# Mutations in a minibinder against an archaeal tRNA methyltransferase

The target was tRNA (pseudouridine(54)-N(1))-methyltransferase from Archaea.

Target sequence: MANRNFVIIGHRAHTVADWKLDDLCGGAGRLDVLVRCVTTALWKSHGIRRDTNIWLILNGPPNPPVTVHFNGEKIRYLNPDERSTAALVRNGLIKFKNETEPMETSPGITMERIGLDKVLKKMPNPVLFSENGEDVMNDANTFVLGDDKDPTEEEMEILNDLPKISLGKESLLSSACITLIHHHLDSA

Starting minibinder: SEELRKLIEEGEERALSYVKSKGGKYYPTVKESLEIAKEYPSEEEFLFYLEIFLDVVESDPGNPLSNISIGTAFLANVADEAKNQ

This is the structural model for those sequences.
């Protein structure tokens, strides 16, 4: 079976651990949105989706970009709650602070100083999830989603050439989109 | 290794003391989970997860039981996964 790949663009998520776990929304730059996507991407009711990968692209201060890759095949010690998931990211960022090369900060979690353009170069068949997209998802392996902000002009320069898909007429939270994508793929 | 061992001992004492004082019903589970989780990963890996546990349980002192419940579940899963390796 082909792997499922989710790429989440985090416009404000902080790139160092300068925040506290009780304020993911403000202090961490809306990391709550990204962490909720991790839970939705990787969890089934009775285990982890071992065929699924999710990349969080952190574009917030002070040192953007940082990409956090959760590899479903290799991930260990993941719980479905947002706080412990955010703690894995936070403590990984502490380990990664002075590193320039890709680093596995804990089993199945890798950090790297790359942005959207380089992340997409690693991905098969990327599509952009958009309200204006078509209703066809066949053959897509990589799904690009945002946080609570629209893509920037620079991001759109990268994204404009991708096929665009949609699962309906309503604008949905990225975590809800992940659920619908999984449902569609599970039903095929 | 001597420095890591000291940090681990301090972290364990801090974790157990906090849970006992703030959420004592979780104390037996936390103690057992720490003993199990400690046996299998490297000292560096164990310290990493111990620090995550402390971050979670201490993250909101005004709401200690909820956060201790979350941290206990995390640590129990760490123990279960460590034992299966």
């Amino acid at each position: 079976m082909a792997n499922r790949n989710f790429v989440i663009i985090g416009h404000r998520a902080h790139t160092v651990a300068d925040w506290k776990l009780d304020d993911l929304c403000g202090g961490a730059g809306r990391l709550d949105v990204l962490v909720r996507c991790v839970t939705t991407a990787l969890w089934k009711s009775h285990g982890i989706r071992r065929d699924t990968n999710i990349w969080l692209i952190l574009n917030g201060p002070p040192n953007p970009p940082v990409t956090v890759h959760f590899n479903g095949e290799k991930i260990r010690y993941l719980n479905p709650d947002e706080r412990s998931t955010a703690a894995l990211v936070r403590n990984g960022l502490i380990k990664f602070k002075n590193e320039t090369e890709p680093m596995e900060t804990s089993p199945g979690i890798t950090m790297e100083r790359i942005g959207l353009d380089k992340v997409l170069k690693k991905m098969p068949n990327p599509v952009l999830f958009s309200e204006n997209g078509e209703d066809v998802m066949n053959d897509a392996n990589t799904f690009v989603l945002g946080d609570d902000k629209d893509p920037t002009e620079e991001e759109m320069e990268i994204l404009n050439d991708l096929p665009k898909i949609s699962l309906g007429k309503e604008s949905l939270l990225s975590s809800a989109c992940i659920t619908l994508i999984h449902h569609h793929l599970d039903s095929a | 290794s001597e420095e890591l061992r000291k940090l681990i001992e301090e972290g364990e004492e801090r974790a157990l003391s906090y849970v006992k004082s703030k959420g004592g019903k979780y104390y037996p589970t936390v103690k057992e989970s720490l003993e199990i989780a400690k046996e299998y990963p490297s000292e560096e890996e164990f310290l990493f997860y111990l620090e995550i546990f402390l971050d979670v349980v201490e993250s909101d002192p005004g709401n200690p039981l909820s956060n201790i419940s979350i941290g206990t579940a995390f640590l129990a899963n760490v123990a279960d996964e460590a034992k299966n390796q």

Every structure and outcome here came from computer prediction, and none was measured at the bench.

1. The first trial was Asn77Val in the binder, and it ranked lower than the start. Asn77, on helix 4, had formed a hydrogen bond with Asn79 in a target loop. Valine's side chain cannot make that bond, a plausible reason for the setback, although the variant could not be placed reliably on the target.

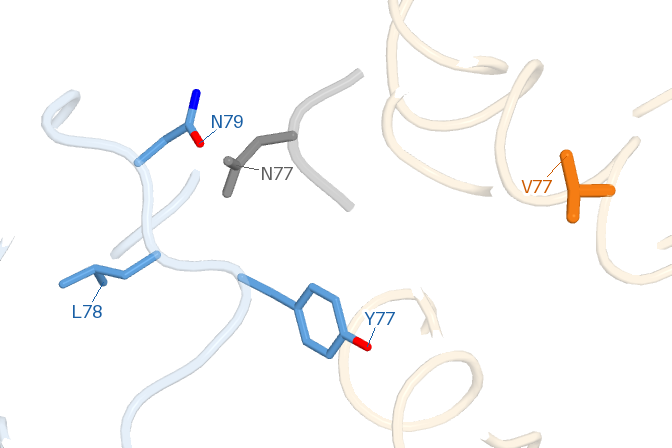
Asn77Val overlaid on the earlier pose, with the old side chain gray, the new one orange, and target Tyr77, Leu78 and Asn79 blue. Throughout, dashed lines are the polar contacts of just the one model drawn; the text counts only contacts that most of the models share.

2. With Val56Glu, on helix 3, the modelled interface deteriorated. Valine had rested against Arg83 and Ser84 on a target helix, and the variant's position was uncertain. A nearby arginine might seem to invite glutamate, but a longer, charged side chain probably fitted poorly in this close contact.

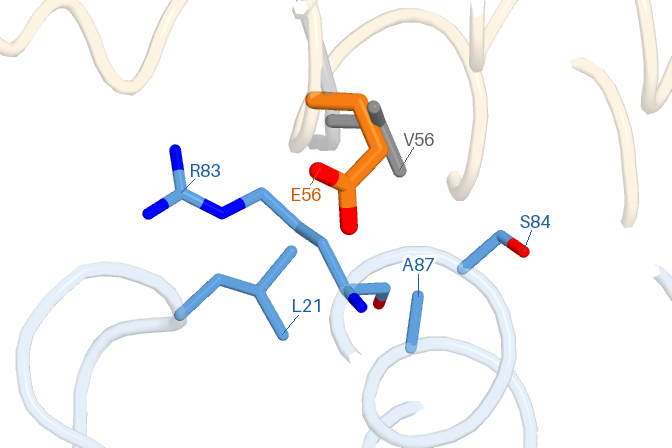
Val56Glu overlaid on the earlier pose, beside target Arg83, Ser84 and Ala87.

3. Glu81Ala, on helix 4, ranked lower. Glutamate had lain against target Arg76 and Tyr77, forming a salt bridge with the arginine and a hydrogen bond to the tyrosine's backbone. No dependable arrangement emerged for the variant, but alanine was presumably too short to keep those contacts.

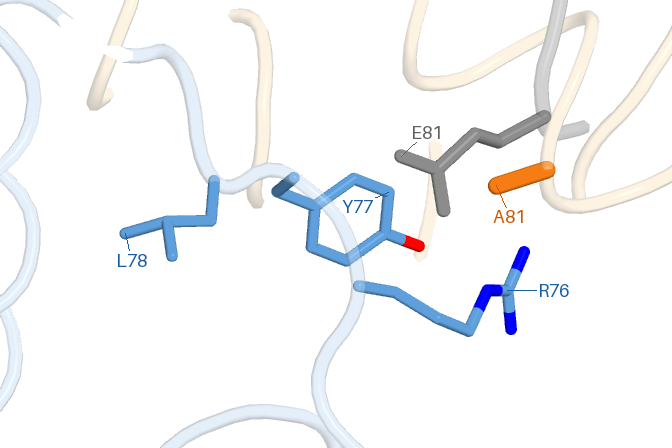
Glu81Ala with target Arg76, Tyr77 and Leu78.

4. Next came Ile52Arg, which ranked far lower. Isoleucine on helix 3 had nestled against Ala87, Leu88 and Asn91 of the target helix. The new complex was too uncertain to interpret, though this largely nonpolar patch seemed a poor home for a long side chain whose charge needs water or a partner.

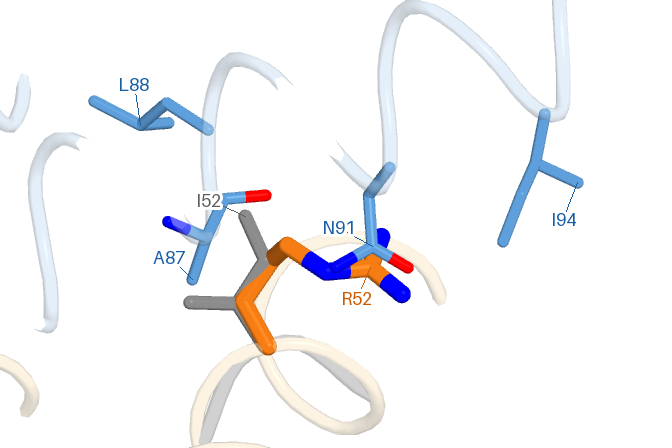
Ile52Arg overlaid on the earlier pose, near target Ala87, Leu88 and Asn91.

5. Glu81Leu made the modelled interface deteriorate. Leucine offered more bulk than alanine, but could not reproduce glutamate's polar bonds to target Arg76 and Tyr77, and its own contacts remained unresolved. Hydrophobic bulk alone was apparently not enough beside this loop.

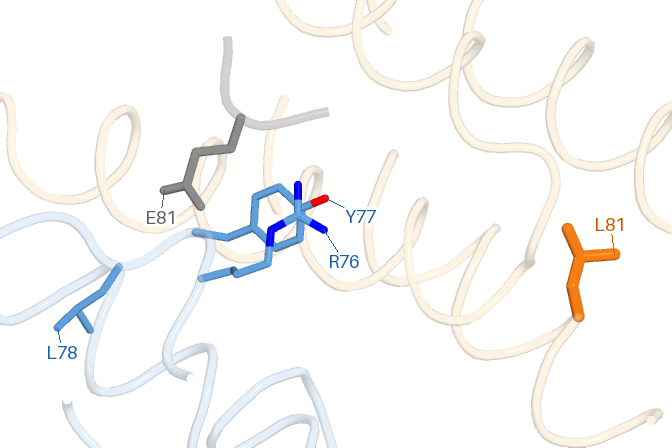
Glu81Leu overlaid on the earlier pose, beside target Arg76, Tyr77 and Leu78.

6. After Asp55His, on helix 3, the modelled interface deteriorated sharply. Aspartate had made a salt bridge with target Arg90 and a hydrogen bond with target Asn91. The variant had no trustworthy placement, but a bulkier, mostly neutral ring would be expected to give up the charge pairing.

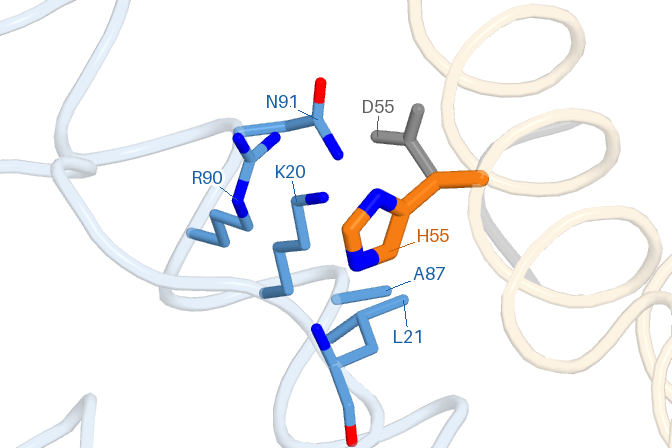
Asp55His overlaid on the earlier pose, near target Leu21, Arg90 and Asn91.

7. Phe48Asn ranked about level with the start, which remained the current lead. The ring on helix 3 had covered target Asn91, Lys95 and Ser106. Asparagine instead formed a hydrogen bond with Lys95, while binder Asp55 lost its bond to Asn91. The new polar contact may have offset what was lost.

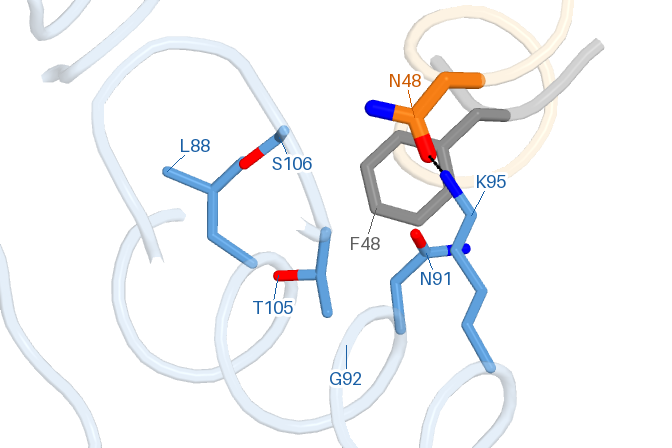
Phe48Asn with target Asn91, Lys95 and Ser106.

8. Glu81Arg left the ranking essentially unchanged and was not kept. Arginine still lay against target Arg76 and Tyr77, but it lost the salt bridge and hydrogen bonds and approached the like charge of target Arg50. Binder Phe74 gained contact with Tyr77. Taken with alanine and leucine, this suggested that a long, flexible side chain with a charged tip mattered more than the sign of the charge.

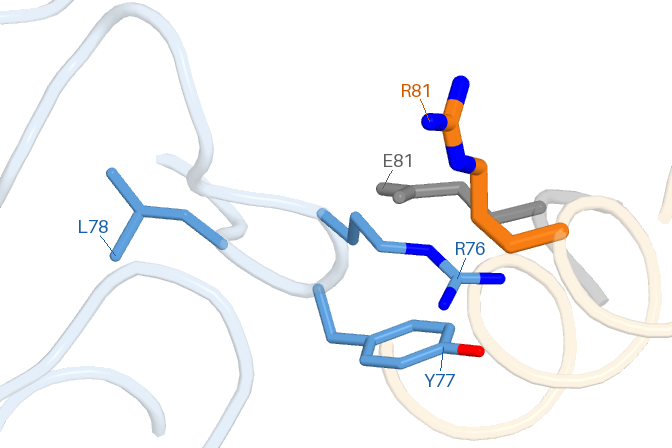
Glu81Arg with target Arg76, Tyr77 and Leu78.

9. The Phe74Asp variant ranked lower. Phenylalanine on helix 4 had leaned on target Ser84, whereas the prediction left aspartate's surroundings in doubt. Exchanging a broad ring for a small carboxylate probably removed useful packing and introduced a charge that was costly to bury.

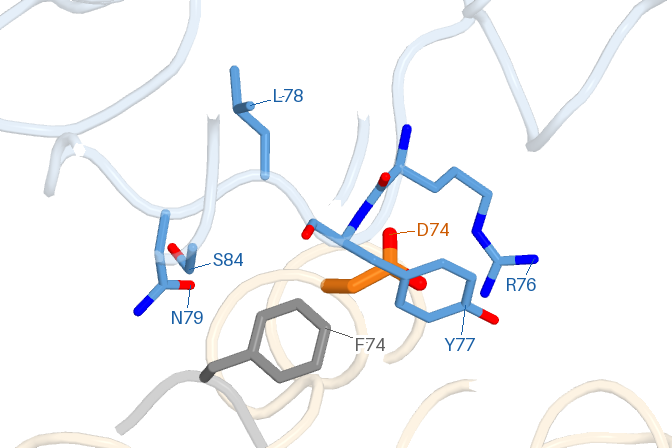
Phe74Asp overlaid on the earlier pose, near target Tyr77, Asn79 and Ser84.

10. With Ala82Trp, the modelled interface improved, and this variant became the current lead. Alanine, near the end of helix 4, had only grazed target Arg76 and Tyr77. Tryptophan reached far enough to pack against the tyrosine, and elsewhere binder Asp55 gained contact with target Leu21. The added aromatic surface was the likely benefit.

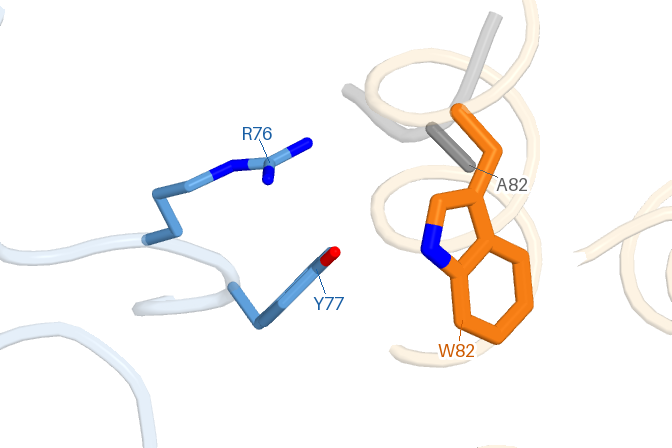
Ala82Trp with target Arg76 and Tyr77.

11. Glu81His, made with Trp82 in place, ranked far below the current lead. Glutamate had still held target Arg76 by a salt bridge and the backbone of target Tyr77 by a hydrogen bond. Histidine gave no convincing complex. Its rigid, mostly neutral ring presumably could not stand in for the flexible, charged chain of glutamate or arginine.

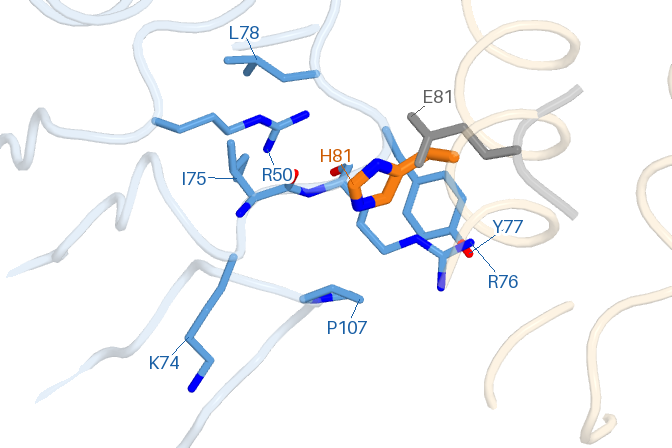
Glu81His overlaid on the earlier pose, near target Arg50, Arg76 and Tyr77.

12. Phe48Ile caused a large deterioration in the modelled interface. Phenylalanine had again spanned target Asn91, Lys95 and Ser106, while isoleucine's contacts could not be established. Since asparagine had been tolerated, albeit before Trp82 was added, hydrophobicity alone was no explanation. Isoleucine perhaps suffered from offering neither a flat ring nor a hydrogen-bonding group.

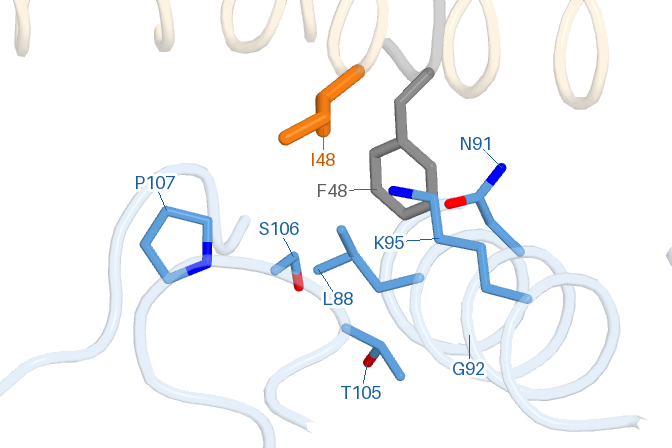
Phe48Ile with target Asn91, Lys95 and Ser106.

13. Ala73Leu, on helix 4, ranked much lower. Alanine had been linked to target Asn79 by a backbone hydrogen bond, which leucine could in principle also make. The larger side chain may have crowded this close approach, but the variant's geometry was too doubtful to show that.

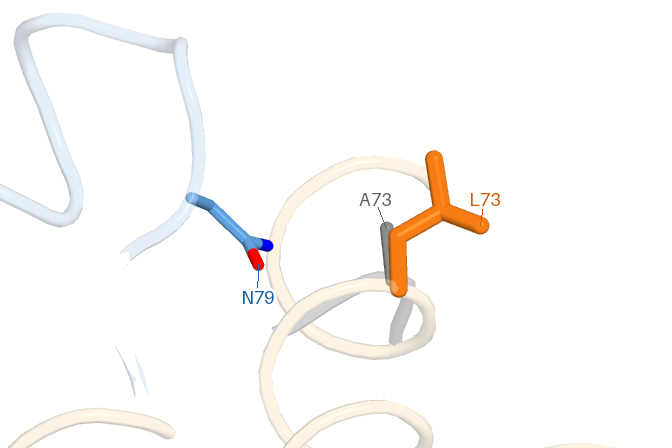
Ala73Leu with target Asn79.

14. Ile52Val greatly improved the modelled interface and joined Trp82 in the current lead. Valine kept isoleucine's contacts with target Ala87, Leu88 and Asn91. Around it, binder Asp55, Ile70 and Phe74 gained packing against target Arg90, Arg83 and Leu88, respectively. Trimming one carbon may have let both helices settle closer, a reading that also fitted the poor result with arginine.

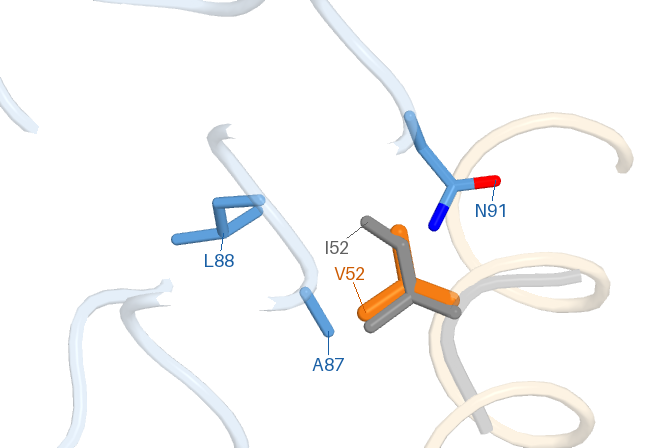
Ile52Val with target Ala87, Leu88 and Asn91.

15. Glu51Asn, on helix 3, ranked higher and was carried forward. Old and new side chains alike merely brushed target Asn91. Binder Asn67 gained packing against target Arg83, while binder Ile70 lost its contact with that arginine and binder Asp55 parted from target Leu21. These shifts did not clearly explain the gain.

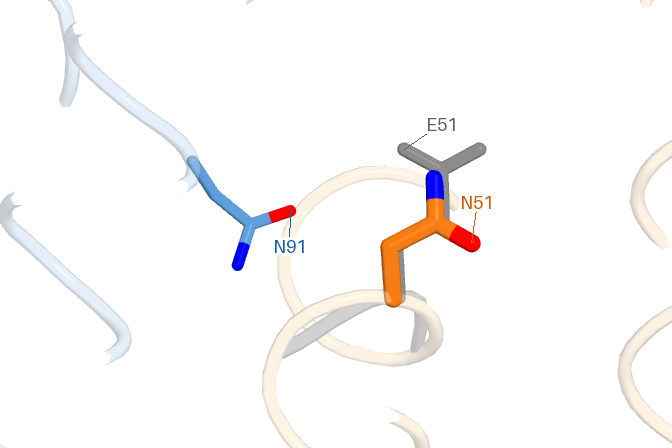
Glu51Asn with target Asn91.

16. With Gln85Asp, the ranking held about steady, so the current lead stood. Glutamine, at the binder's C-terminus, had touched target Arg76 and formed a hydrogen bond with it. Aspartate made a salt bridge instead, and binder Tyr49 lost contact with target Leu88. A charge pair at a probably mobile chain end seemed to bring no net advantage.

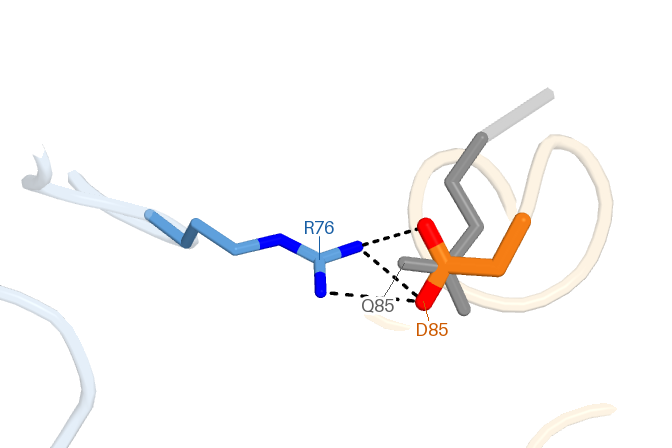
Gln85Asp with target Arg76.

The best design overall carried Glu51Asn/Ile52Val/Ala82Trp. It ranked far higher than the start, and its interface was predicted with confidence.

Final sequence: SEELRKLIEEGEERALSYVKSKGGKYYPTVKESLEIAKEYPSEEEFLFYLNVFLDVVESDPGNPLSNISIGTAFLANVADEWKNQ

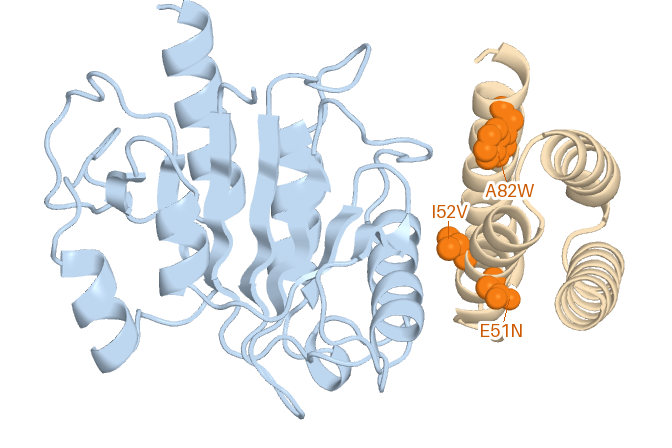
The whole final complex, with the target pale blue, the binder pale orange, and side chains that differ from the start as orange spheres.

Against the target helix running from Arg83 to Lys95, the predictions favored compact nonpolar side chains on binder helix 3, with valine at both 52 and 56. Beside them, Asp55 supplied a short acidic partner for target Arg90 and Asn91. Binder position 48 accepted phenylalanine or, in the starting design, asparagine. Position 51 did better with asparagine than glutamate, for reasons that stayed unclear.

On binder helix 4, facing the target loop from Arg76 to Asn79, the predictions favored a small residue at 73, a hydrogen-bonding asparagine at 77, a flexible charged side chain at 81, and a large aromatic ring at 82 against target Tyr77. Binder Phe74 added packing against the target helix. The changes to avoid were charges at the packing positions 52, 56 and 74, aliphatic replacements at 48, 77 and 81, histidine at 55 or 81, and extra bulk at 73.